Researcher: A phenylalanine on a loop is the only aromatic residue at this site on the bacterial enzyme 2-amino-4-hydroxy-6-hydroxymethyldihydropteridine pyrophosphokinase. Our binder is a nanobody.

The target sequence is MERVFIAIGSNKGRRSDNVIDALRKMERGIAIRKVSPFFTTPPAEGAKGGVFINGAIEGVTSLSPDKLLLFLHGIEKSMGREFPHKIGDERTIDLDIIFYGNRIIKTETLTIPHHRYRTRNFMVFPLYEIAPDISDPETGETISDIYLRLVKNGNY

The starting nanobody is QVQLVESGGGLVQAGDSLRLSCAASGRTFLLPTMGWFRQAPGKERERVASIHLIEGPTDYADSVKGRFTISRDNAKRTLYLQMNTLKPEDTAVYYCAATDIFKNKYWGQGTQVTVSS

Computed backbone of the complex, before any changes:
Amino acid sequence: MERVFIAIGSNKGRRSDNVIDALRKMERGIAIRKVSPFFTTPPAEGAKGGVFINGAIEGVTSLSPDKLLLFLHGIEKSMGREFPHKIGDERTIDLDIIFYGNRIIKTETLTIPHHRYRTRNFMVFPLYEIAPDISDPETGETISDIYLRLVKNGNY
Amino acid sequence: QVQLVESGGGLVQAGDSLRLSCAASGRTFLLPTMGWFRQAPGKERERVASIHLIEGPTDYADSVKGRFTISRDNAKRTLYLQMNTLKPEDTAVYYCAATDIFKNKYWGQGTQVTVSS
Repeated sequence: MERVFIAIGSNKGRRSDNVIDALRKMERGIAIRKVSPFFTTPPAEGAKGGVFINGAIEGVTSLSPDKLLLFLHGIEKSMGREFPHKIGDERTIDLDIIFYGNRIIKTETLTIPHHRYRTRNFMVFPLYEIAPDISDPETGETISDIYLRLVKNGNY
Repeated sequence: QVQLVESGGGLVQAGDSLRLSCAASGRTFLLPTMGWFRQAPGKERERVASIHLIEGPTDYADSVKGRFTISRDNAKRTLYLQMNTLKPEDTAVYYCAATDIFKNKYWGQGTQVTVSS
């Protein structure tokens, strides 16, 4: 069983319903321990659609990193089918692995810790709310350290 | 399993304020909706206010709009109802309620609020 942190985002349709549905589906493979508050954020660079809501969860899973990735992709795909006729182009749900225990994984299909999370307030701010004291296994920084750097630089 | 425990009820005079608290325990991370209901003697239970944990409007019964405020403290896992300008008609047992992501509903035991004129 490994401790995992998953980022959640939605900018399409009934965003809170999408998040609730994703949480329900994630319970099939992840024992959820914490859910952050959700933040309204503008679309990320190059993202289409409206305003996002973003949050994160902490959970425990017995799935390997590759199986966890496939599991989360399966959820994303299934939820695209549930809403296609309403809004064709936007993201119903985004699920990203931020951490998998203390592991550092860099393969063609999977990068853990998430390769861009340290510069993304929509990932760091939810993590700060639920796990400010955990350390990035690659850099040794805590989430609090990363949060404070983003706030100091005006990224909030 | 989720448990909800209300507190803060009591006897007050018309025009007074009172703050109800609802302490949530257990798997509270999976409660996208929480709210307050009340039941006066001989009447059906009615919704007073509701709040969404993720995103969505706060909602109030017409009879309390402008006087009551629902709020939540994520860190303390506590739901509040600030009740201002209380009237005798607000006399009831007040219940905290929540719905989880699996649509299971949870209720507290209730706390009595009595407003004398």

How should I read the results?

Modeller: Both the structures and the changes in binding are computed, not measured. Numbering is sequential along each chain, with no antibody scheme. Every substitution is in the nanobody, and each round is compared with the parent sequence, the best design so far.

Researcher: What happens with Phe29→Gln and Ile54→Gln?

Modeller: Phe29 in CDR1 lies against the target's strand at Arg33, Lys34 and Val35. Ile54 in CDR2 touches the target's Ser16, Val19, Ile20 and Phe38. The pair is disfavored by the calculation, and no reliable pose emerges. Polar glutamine may suit the greasy patch around Phe38 poorly, but either substitution could be responsible.

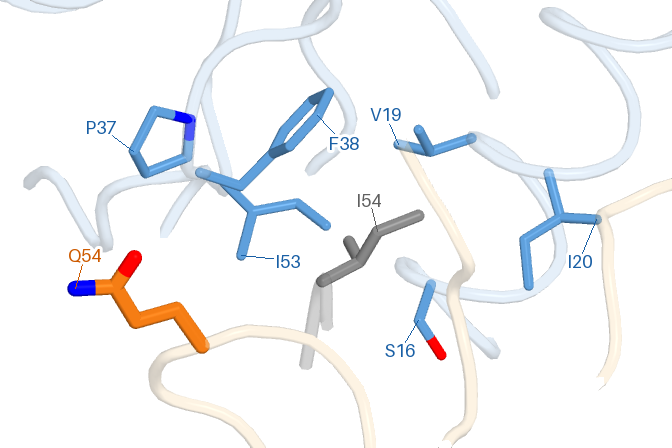
Ile54→Gln laid onto the parent's pose near target Val19, Ile20 and Phe38, with the old side chain gray, the new one orange and target residues blue. Each close-up shows one of several predicted models, with close polar atoms joined by dashes; the text follows the consensus of the predictions, so the two can differ.

Researcher: And Ile54→Leu with Phe102→Tyr?

Modeller: Ile54 sits on that same patch, while Phe102 in CDR3 rests on the target's helix at Arg24 and Glu27. The predicted effect is negative. The placement is too uncertain to read contacts from, so the cause is unclear.

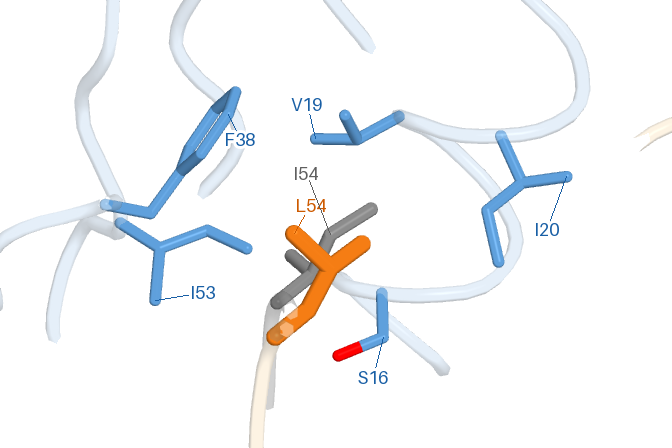
Ile54→Leu beside target Ser16, Val19, Ile20 and Phe38.

Researcher: What about Phe29→Tyr with Ile54→Lys?

Modeller: These again replace the side chains on the target's strand and Phe38 patch. The variant is a poorer predicted binder, with no dependable pose. A charge among nonpolar residues is plausibly costly, though the tyrosine may contribute.

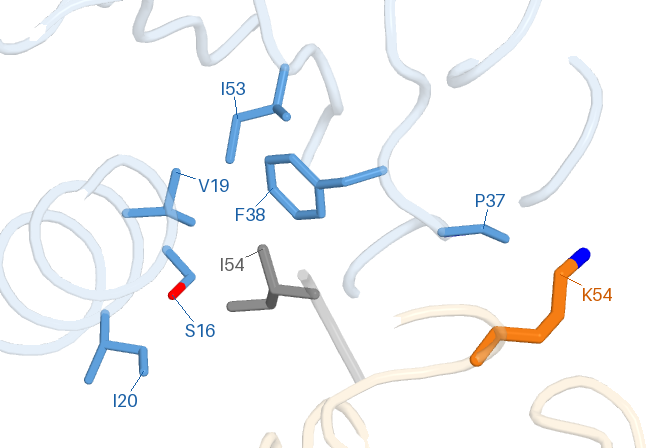
Ile54→Lys laid onto the parent's pose near target Val19, Ile20 and Phe38.

Researcher: What does Phe29→Ala do?

Modeller: It removes the ring lying on target Arg33, Lys34 and Val35. This is favored by the calculation and becomes the parent sequence. Ala29 still reaches Arg33 and Lys34. The nanobody's Leu30 gains target Glu27 and its Leu53 gains target Val35, while its Ile54 loses target Ile20. A smaller side chain may let the neighboring loops settle differently.

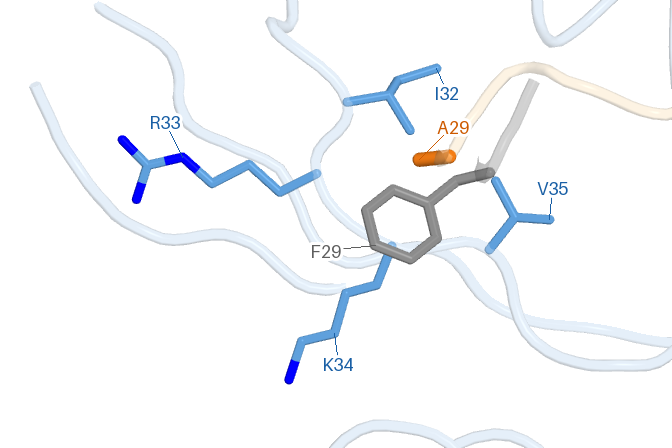
Phe29→Ala beside target Ile32, Arg33, Lys34 and Val35.

Researcher: How about Ile101→Gln?

Modeller: Ile101 in CDR3 nestles against target Ile20, Leu23 and Arg24, with a backbone hydrogen bond to Arg24. The predicted effect is strongly negative, and no trustworthy pose remains. This part of the helix probably needs a hydrocarbon partner, which an amide cannot provide.

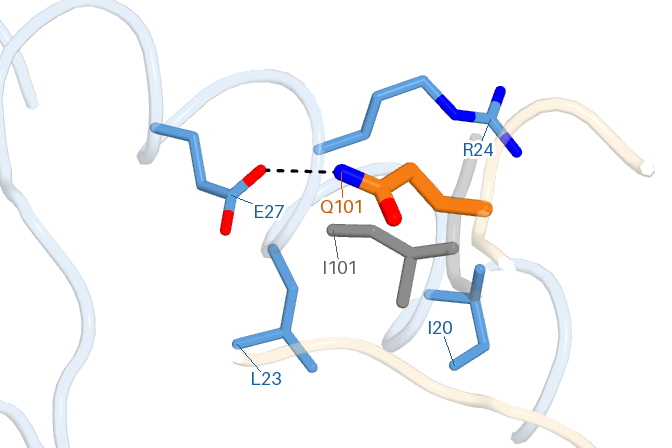
Ile101→Gln beside target Ile20, Leu23, Arg24 and Glu27.

Researcher: And Ile101→Leu with Phe102→Leu?

Modeller: Together the old residues cover the target's helix at Ile20, Leu23, Arg24 and Glu27. The calculation disfavors the pair and leaves the pose unresolved. Both replacements are hydrophobic, so shape may matter, at either position.

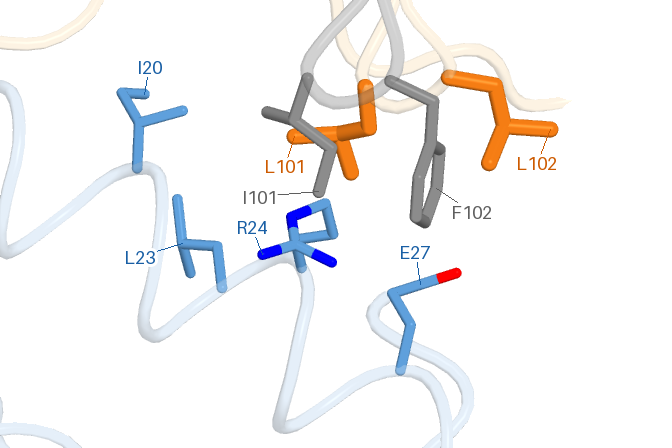
Ile101→Leu and Phe102→Leu beside target Ile20, Leu23, Arg24 and Glu27.

Researcher: What comes of Ile54→Phe with Glu55→His?

Modeller: Ile54 now touches target Ser16, Val19 and Phe38. Glu55 forms a salt bridge with target Arg15 and leans on target Ile53. The result is a poorer predicted binder. Phe54 keeps the old contacts and adds target Ile20, while His55 touches target Thr40 and Ile53 but loses the salt bridge. Losing the acid or crowding the patch could outweigh the added packing.

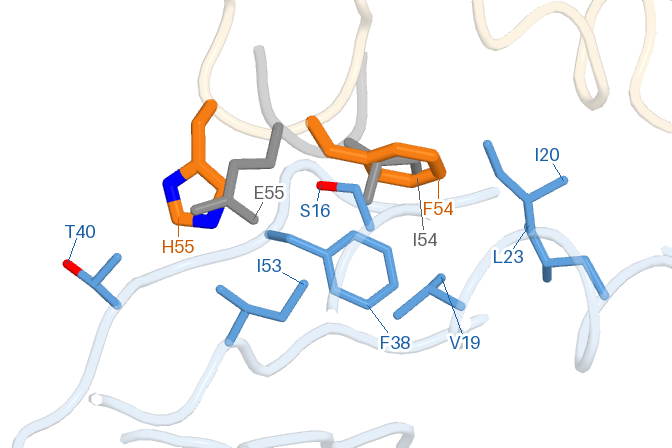
Ile54→Phe and Glu55→His near target Ser16, Val19, Ile20, Phe38, Thr40 and Ile53.

Researcher: What about Phe102→Tyr alone?

Modeller: It adds a hydroxyl to the ring resting on target Arg24 and Glu27. The predicted effect is positive, and this becomes the parent sequence. Tyr102 preserves the packing and hydrogen-bonds to Glu27, a likely source of the gain. The nanobody's Leu53 also reaches target Pro37, and its Ile54 regains target Ile20. That casts suspicion on Leu54 in the earlier pairing, although the parent differed.

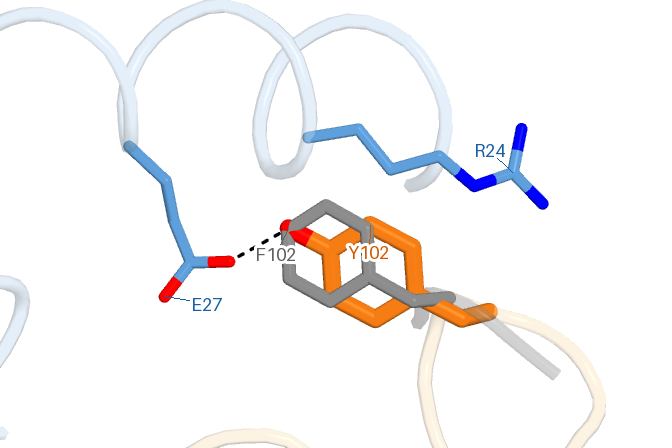
Phe102→Tyr beside target Arg24 and Glu27.

Researcher: And Leu30→Asn with Leu53→Ala?

Modeller: Leu30 in CDR1 touches target Glu27 and Ile32. Leu53 in CDR2 lies along target Val35, Ser36 and Pro37, with a hydrogen bond between its backbone and that of target Phe38. The pair is strongly disfavored by the calculation, with no credible pose. Giving up nonpolar packing in both loops may be too much, but their shares cannot be separated.

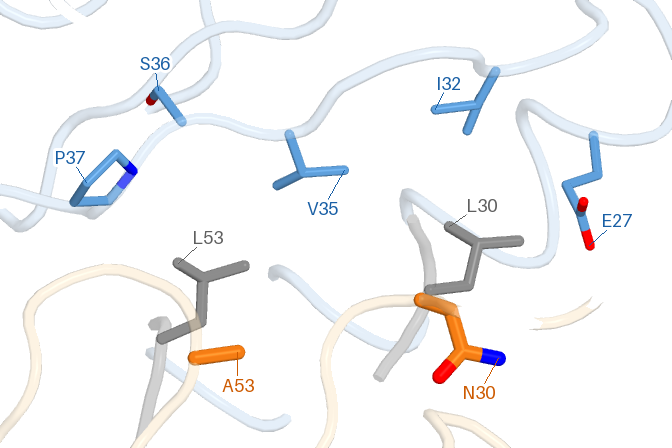
Leu30→Asn and Leu53→Ala laid onto the parent's pose near target Glu27, Ile32, Val35, Ser36 and Pro37.

Researcher: How do Ala29→Leu and Ile101→Trp fare?

Modeller: Ala29 only grazes the target's strand from Ile32 to Val35, whereas Ile101 fits against target Ile20, Leu23 and Arg24. This is a much poorer predicted binder, and its placement is uncertain. Both side chains grow, so crowding is a reasonable guess.

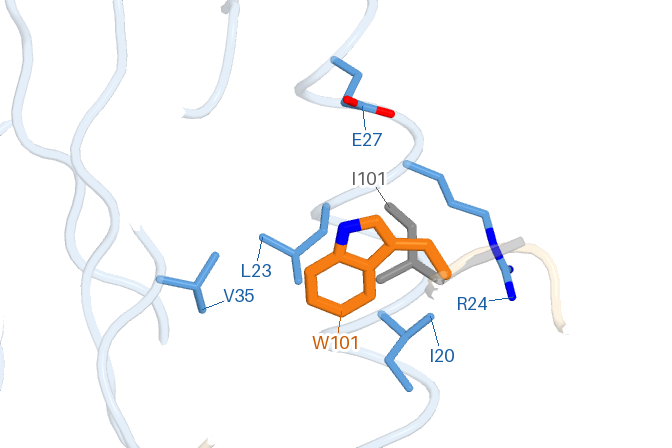
Ile101→Trp laid onto the parent's pose near target Ile20, Leu23, Arg24 and Glu27.

Researcher: What about Arg27→His with Glu55→Asp?

Modeller: The nanobody's Arg27, in CDR1, forms a salt bridge with the target's Glu27. Its Glu55 pairs with target Arg15 and touches target Ile53. The predicted effect is negative. His27 makes no lasting contact, and Asp55 hydrogen-bonds to target Ser16 instead. Both salt bridges disappear, probably because the replacements are shorter and histidine is mostly uncharged.

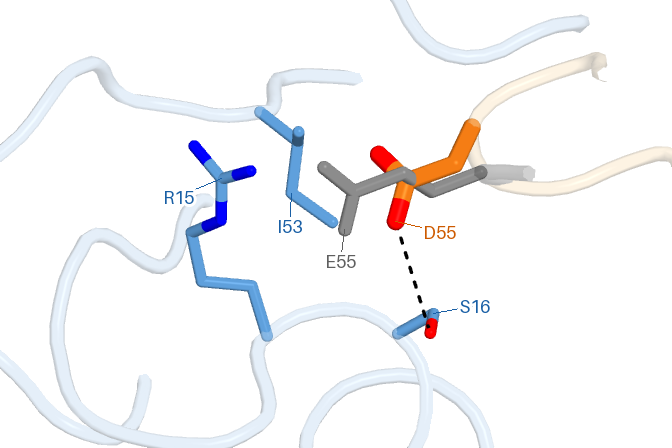
Glu55→Asp beside target Arg15, Ser16 and Ile53.

Researcher: And Ala29→Pro?

Modeller: Ala29 still just brushes the target's strand. The calculation strongly disfavors this substitution and finds no convincing pose. Such light contacts do not explain the loss, but proline restricts the backbone and removes its amide hydrogen, which could distort CDR1.

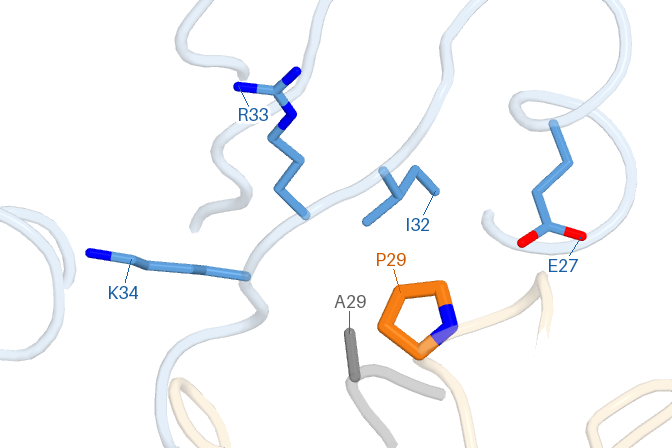
Ala29→Pro near target Glu27, Ile32, Arg33 and Lys34.

Researcher: What happens with Pro32→Val and Lys103→Asp?

Modeller: The nanobody's Pro32, in CDR1, rests on target Ile20, and its Lys103, in CDR3, skims target Arg24. The variant is a better predicted binder and becomes the parent sequence. Val32 and Asp103 make much the same contacts as before. The nanobody's Asn74 gains target Pro37, its Leu53 loses target Val35 and Pro37, and its Ile54 loses target Ile20. The contacts offer no clear explanation, though replacing a positive charge with a negative one near Arg24 may help.

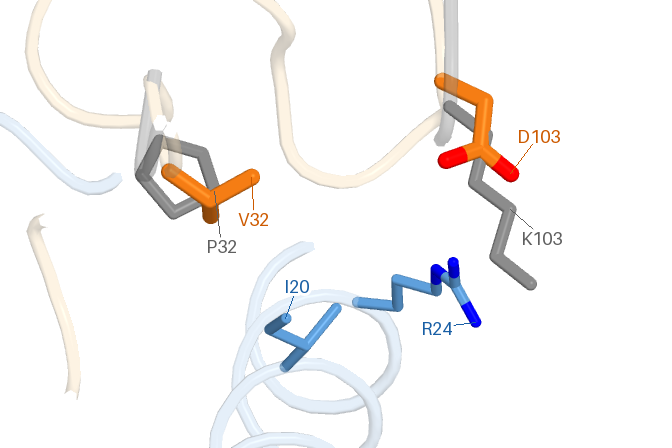
Pro32→Val and Lys103→Asp beside target Ile20 and Arg24.

Researcher: How about Leu53→Phe with Pro57→Thr?

Modeller: Neither of these CDR2 residues has a steady target contact in the current parent. The pair is favored by the calculation and is carried forward. Phe53 only brushes target Phe38, and Thr57 has no lasting partner. Elsewhere, the nanobody's Asp103 forms a salt bridge with target Arg24. Its Glu55 trades target Arg15 and Ile53 for a hydrogen bond to target Ser16, and its Asn74 leaves target Pro37. The benefit seems indirect, perhaps through loop shape, and the Arg15 bridge appears dispensable.

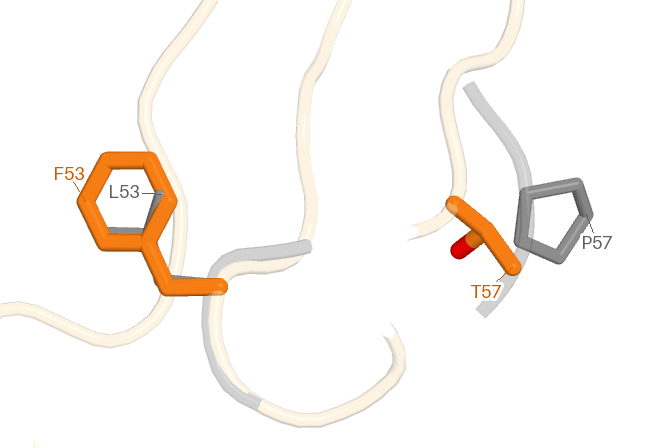
Leu53→Phe and Pro57→Thr, with no target residue close enough to be drawn.

Researcher: And Ile54→Asn with Ile101→Gln?

Modeller: Ile54 covers target Ser16, Val19 and Phe38, and Ile101 covers target Ile20, Leu23 and Arg24. The predicted effect is strongly negative, with no reliable pose. Both hydrophobic patches now receive polar side chains, although Gln101 alone was very costly in an earlier parent and might suffice.

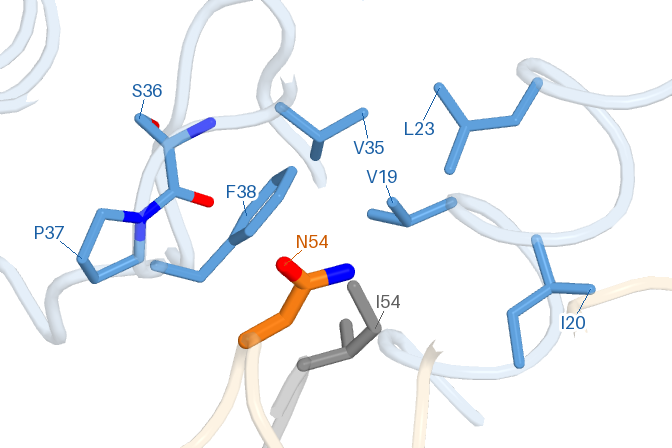
Ile54→Asn laid onto the parent's pose near target Val19, Ile20, Pro37 and Phe38.

Researcher: What does Ile101→Leu do alone?

Modeller: It puts an isomer in place of the side chain on target Ile20, Leu23 and Arg24. The variant is a poorer predicted binder. Leu101 keeps those partners and the backbone hydrogen bond to Arg24, so the contacts do not account for the difference. Isoleucine's branch near the backbone may fit more snugly.

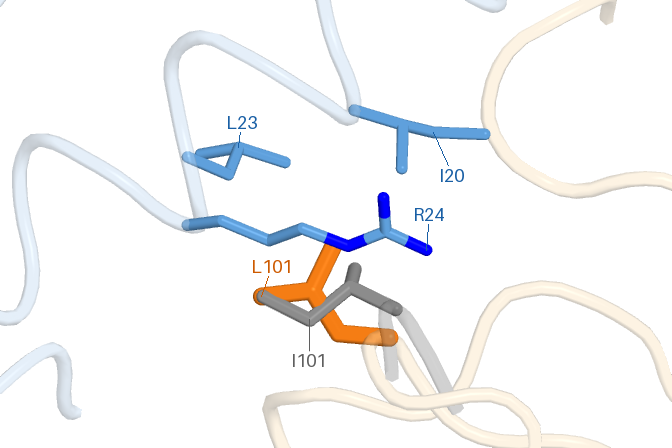
Ile101→Leu beside target Ile20, Leu23 and Arg24.

Researcher: What about Arg27→Tyr with Ile101→Lys?

Modeller: Arg27 pairs with target Glu27, and Ile101 holds its place on the target's helix. The calculation strongly disfavors the combination, leaving no dependable pose. Tyrosine cannot form the salt bridge, and lysine would bring a positive charge to a nonpolar patch beside target Arg24. Either could hurt.

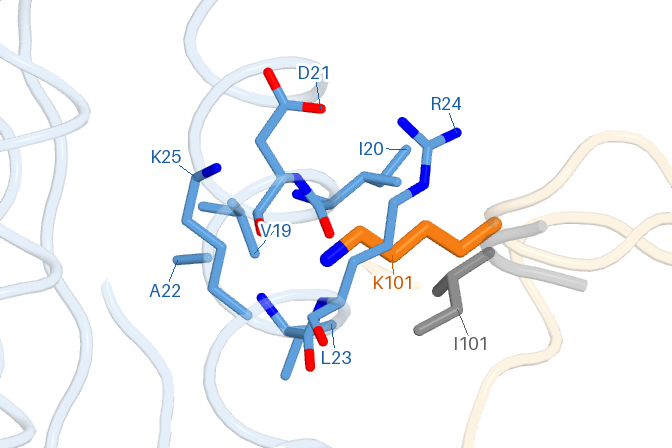
Ile101→Lys laid onto the parent's pose near target Ile20, Leu23 and Arg24.

Researcher: Which design comes out best overall?

Modeller: The one carrying Phe29→Ala, Pro32→Val, Leu53→Phe, Pro57→Thr, Phe102→Tyr and Lys103→Asp. It is a far better predicted binder than the start, and its modelled interface is confident.

Its sequence is QVQLVESGGGLVQAGDSLRLSCAASGRTALLVTMGWFRQAPGKERERVASIHFIEGTTDYADSVKGRFTISRDNAKRTLYLQMNTLKPEDTAVYYCAATDIYDNKYWGQGTQVTVSS

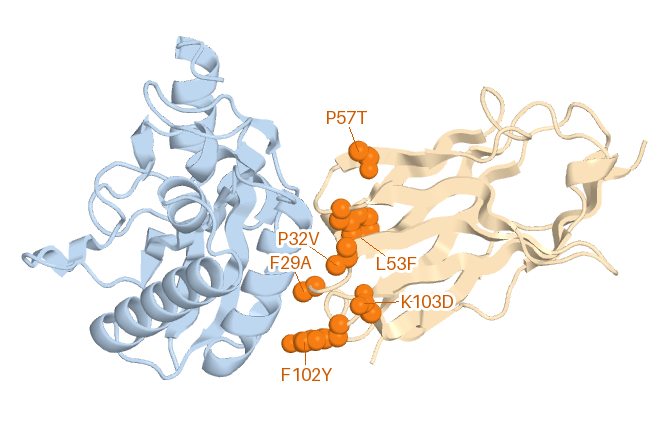
The whole final complex, with the target pale blue, the nanobody pale orange and side chains that differ from the start as orange spheres.

Researcher: So what does this target want from a binder?

Modeller: The predictions favor a hydrophobic center with well-matched shapes. That means isoleucine at nanobody position 101 against target Ile20, Leu23 and Arg24, and isoleucine at 54 against target Val19 and Phe38, though 54 only ever changes alongside another position. The nanobody's Leu30 and Val32 add packing on target Ile32 and Ile20, respectively.

Around that center, they favor complementary polar groups: the nanobody's Arg27 and Tyr102 at target Glu27, its Asp103 at target Arg24, and its Glu55 at target Ser16. Of these, only the tyrosine is supported by a single substitution. Nanobody position 29 does best with alanine, while Phe53 and Thr57 are favored as a pair despite little direct contact.

The predictions argue against proline at 29, against polar, charged or bulkier side chains at 54 and 101, and against assuming that leucine can stand in for isoleucine.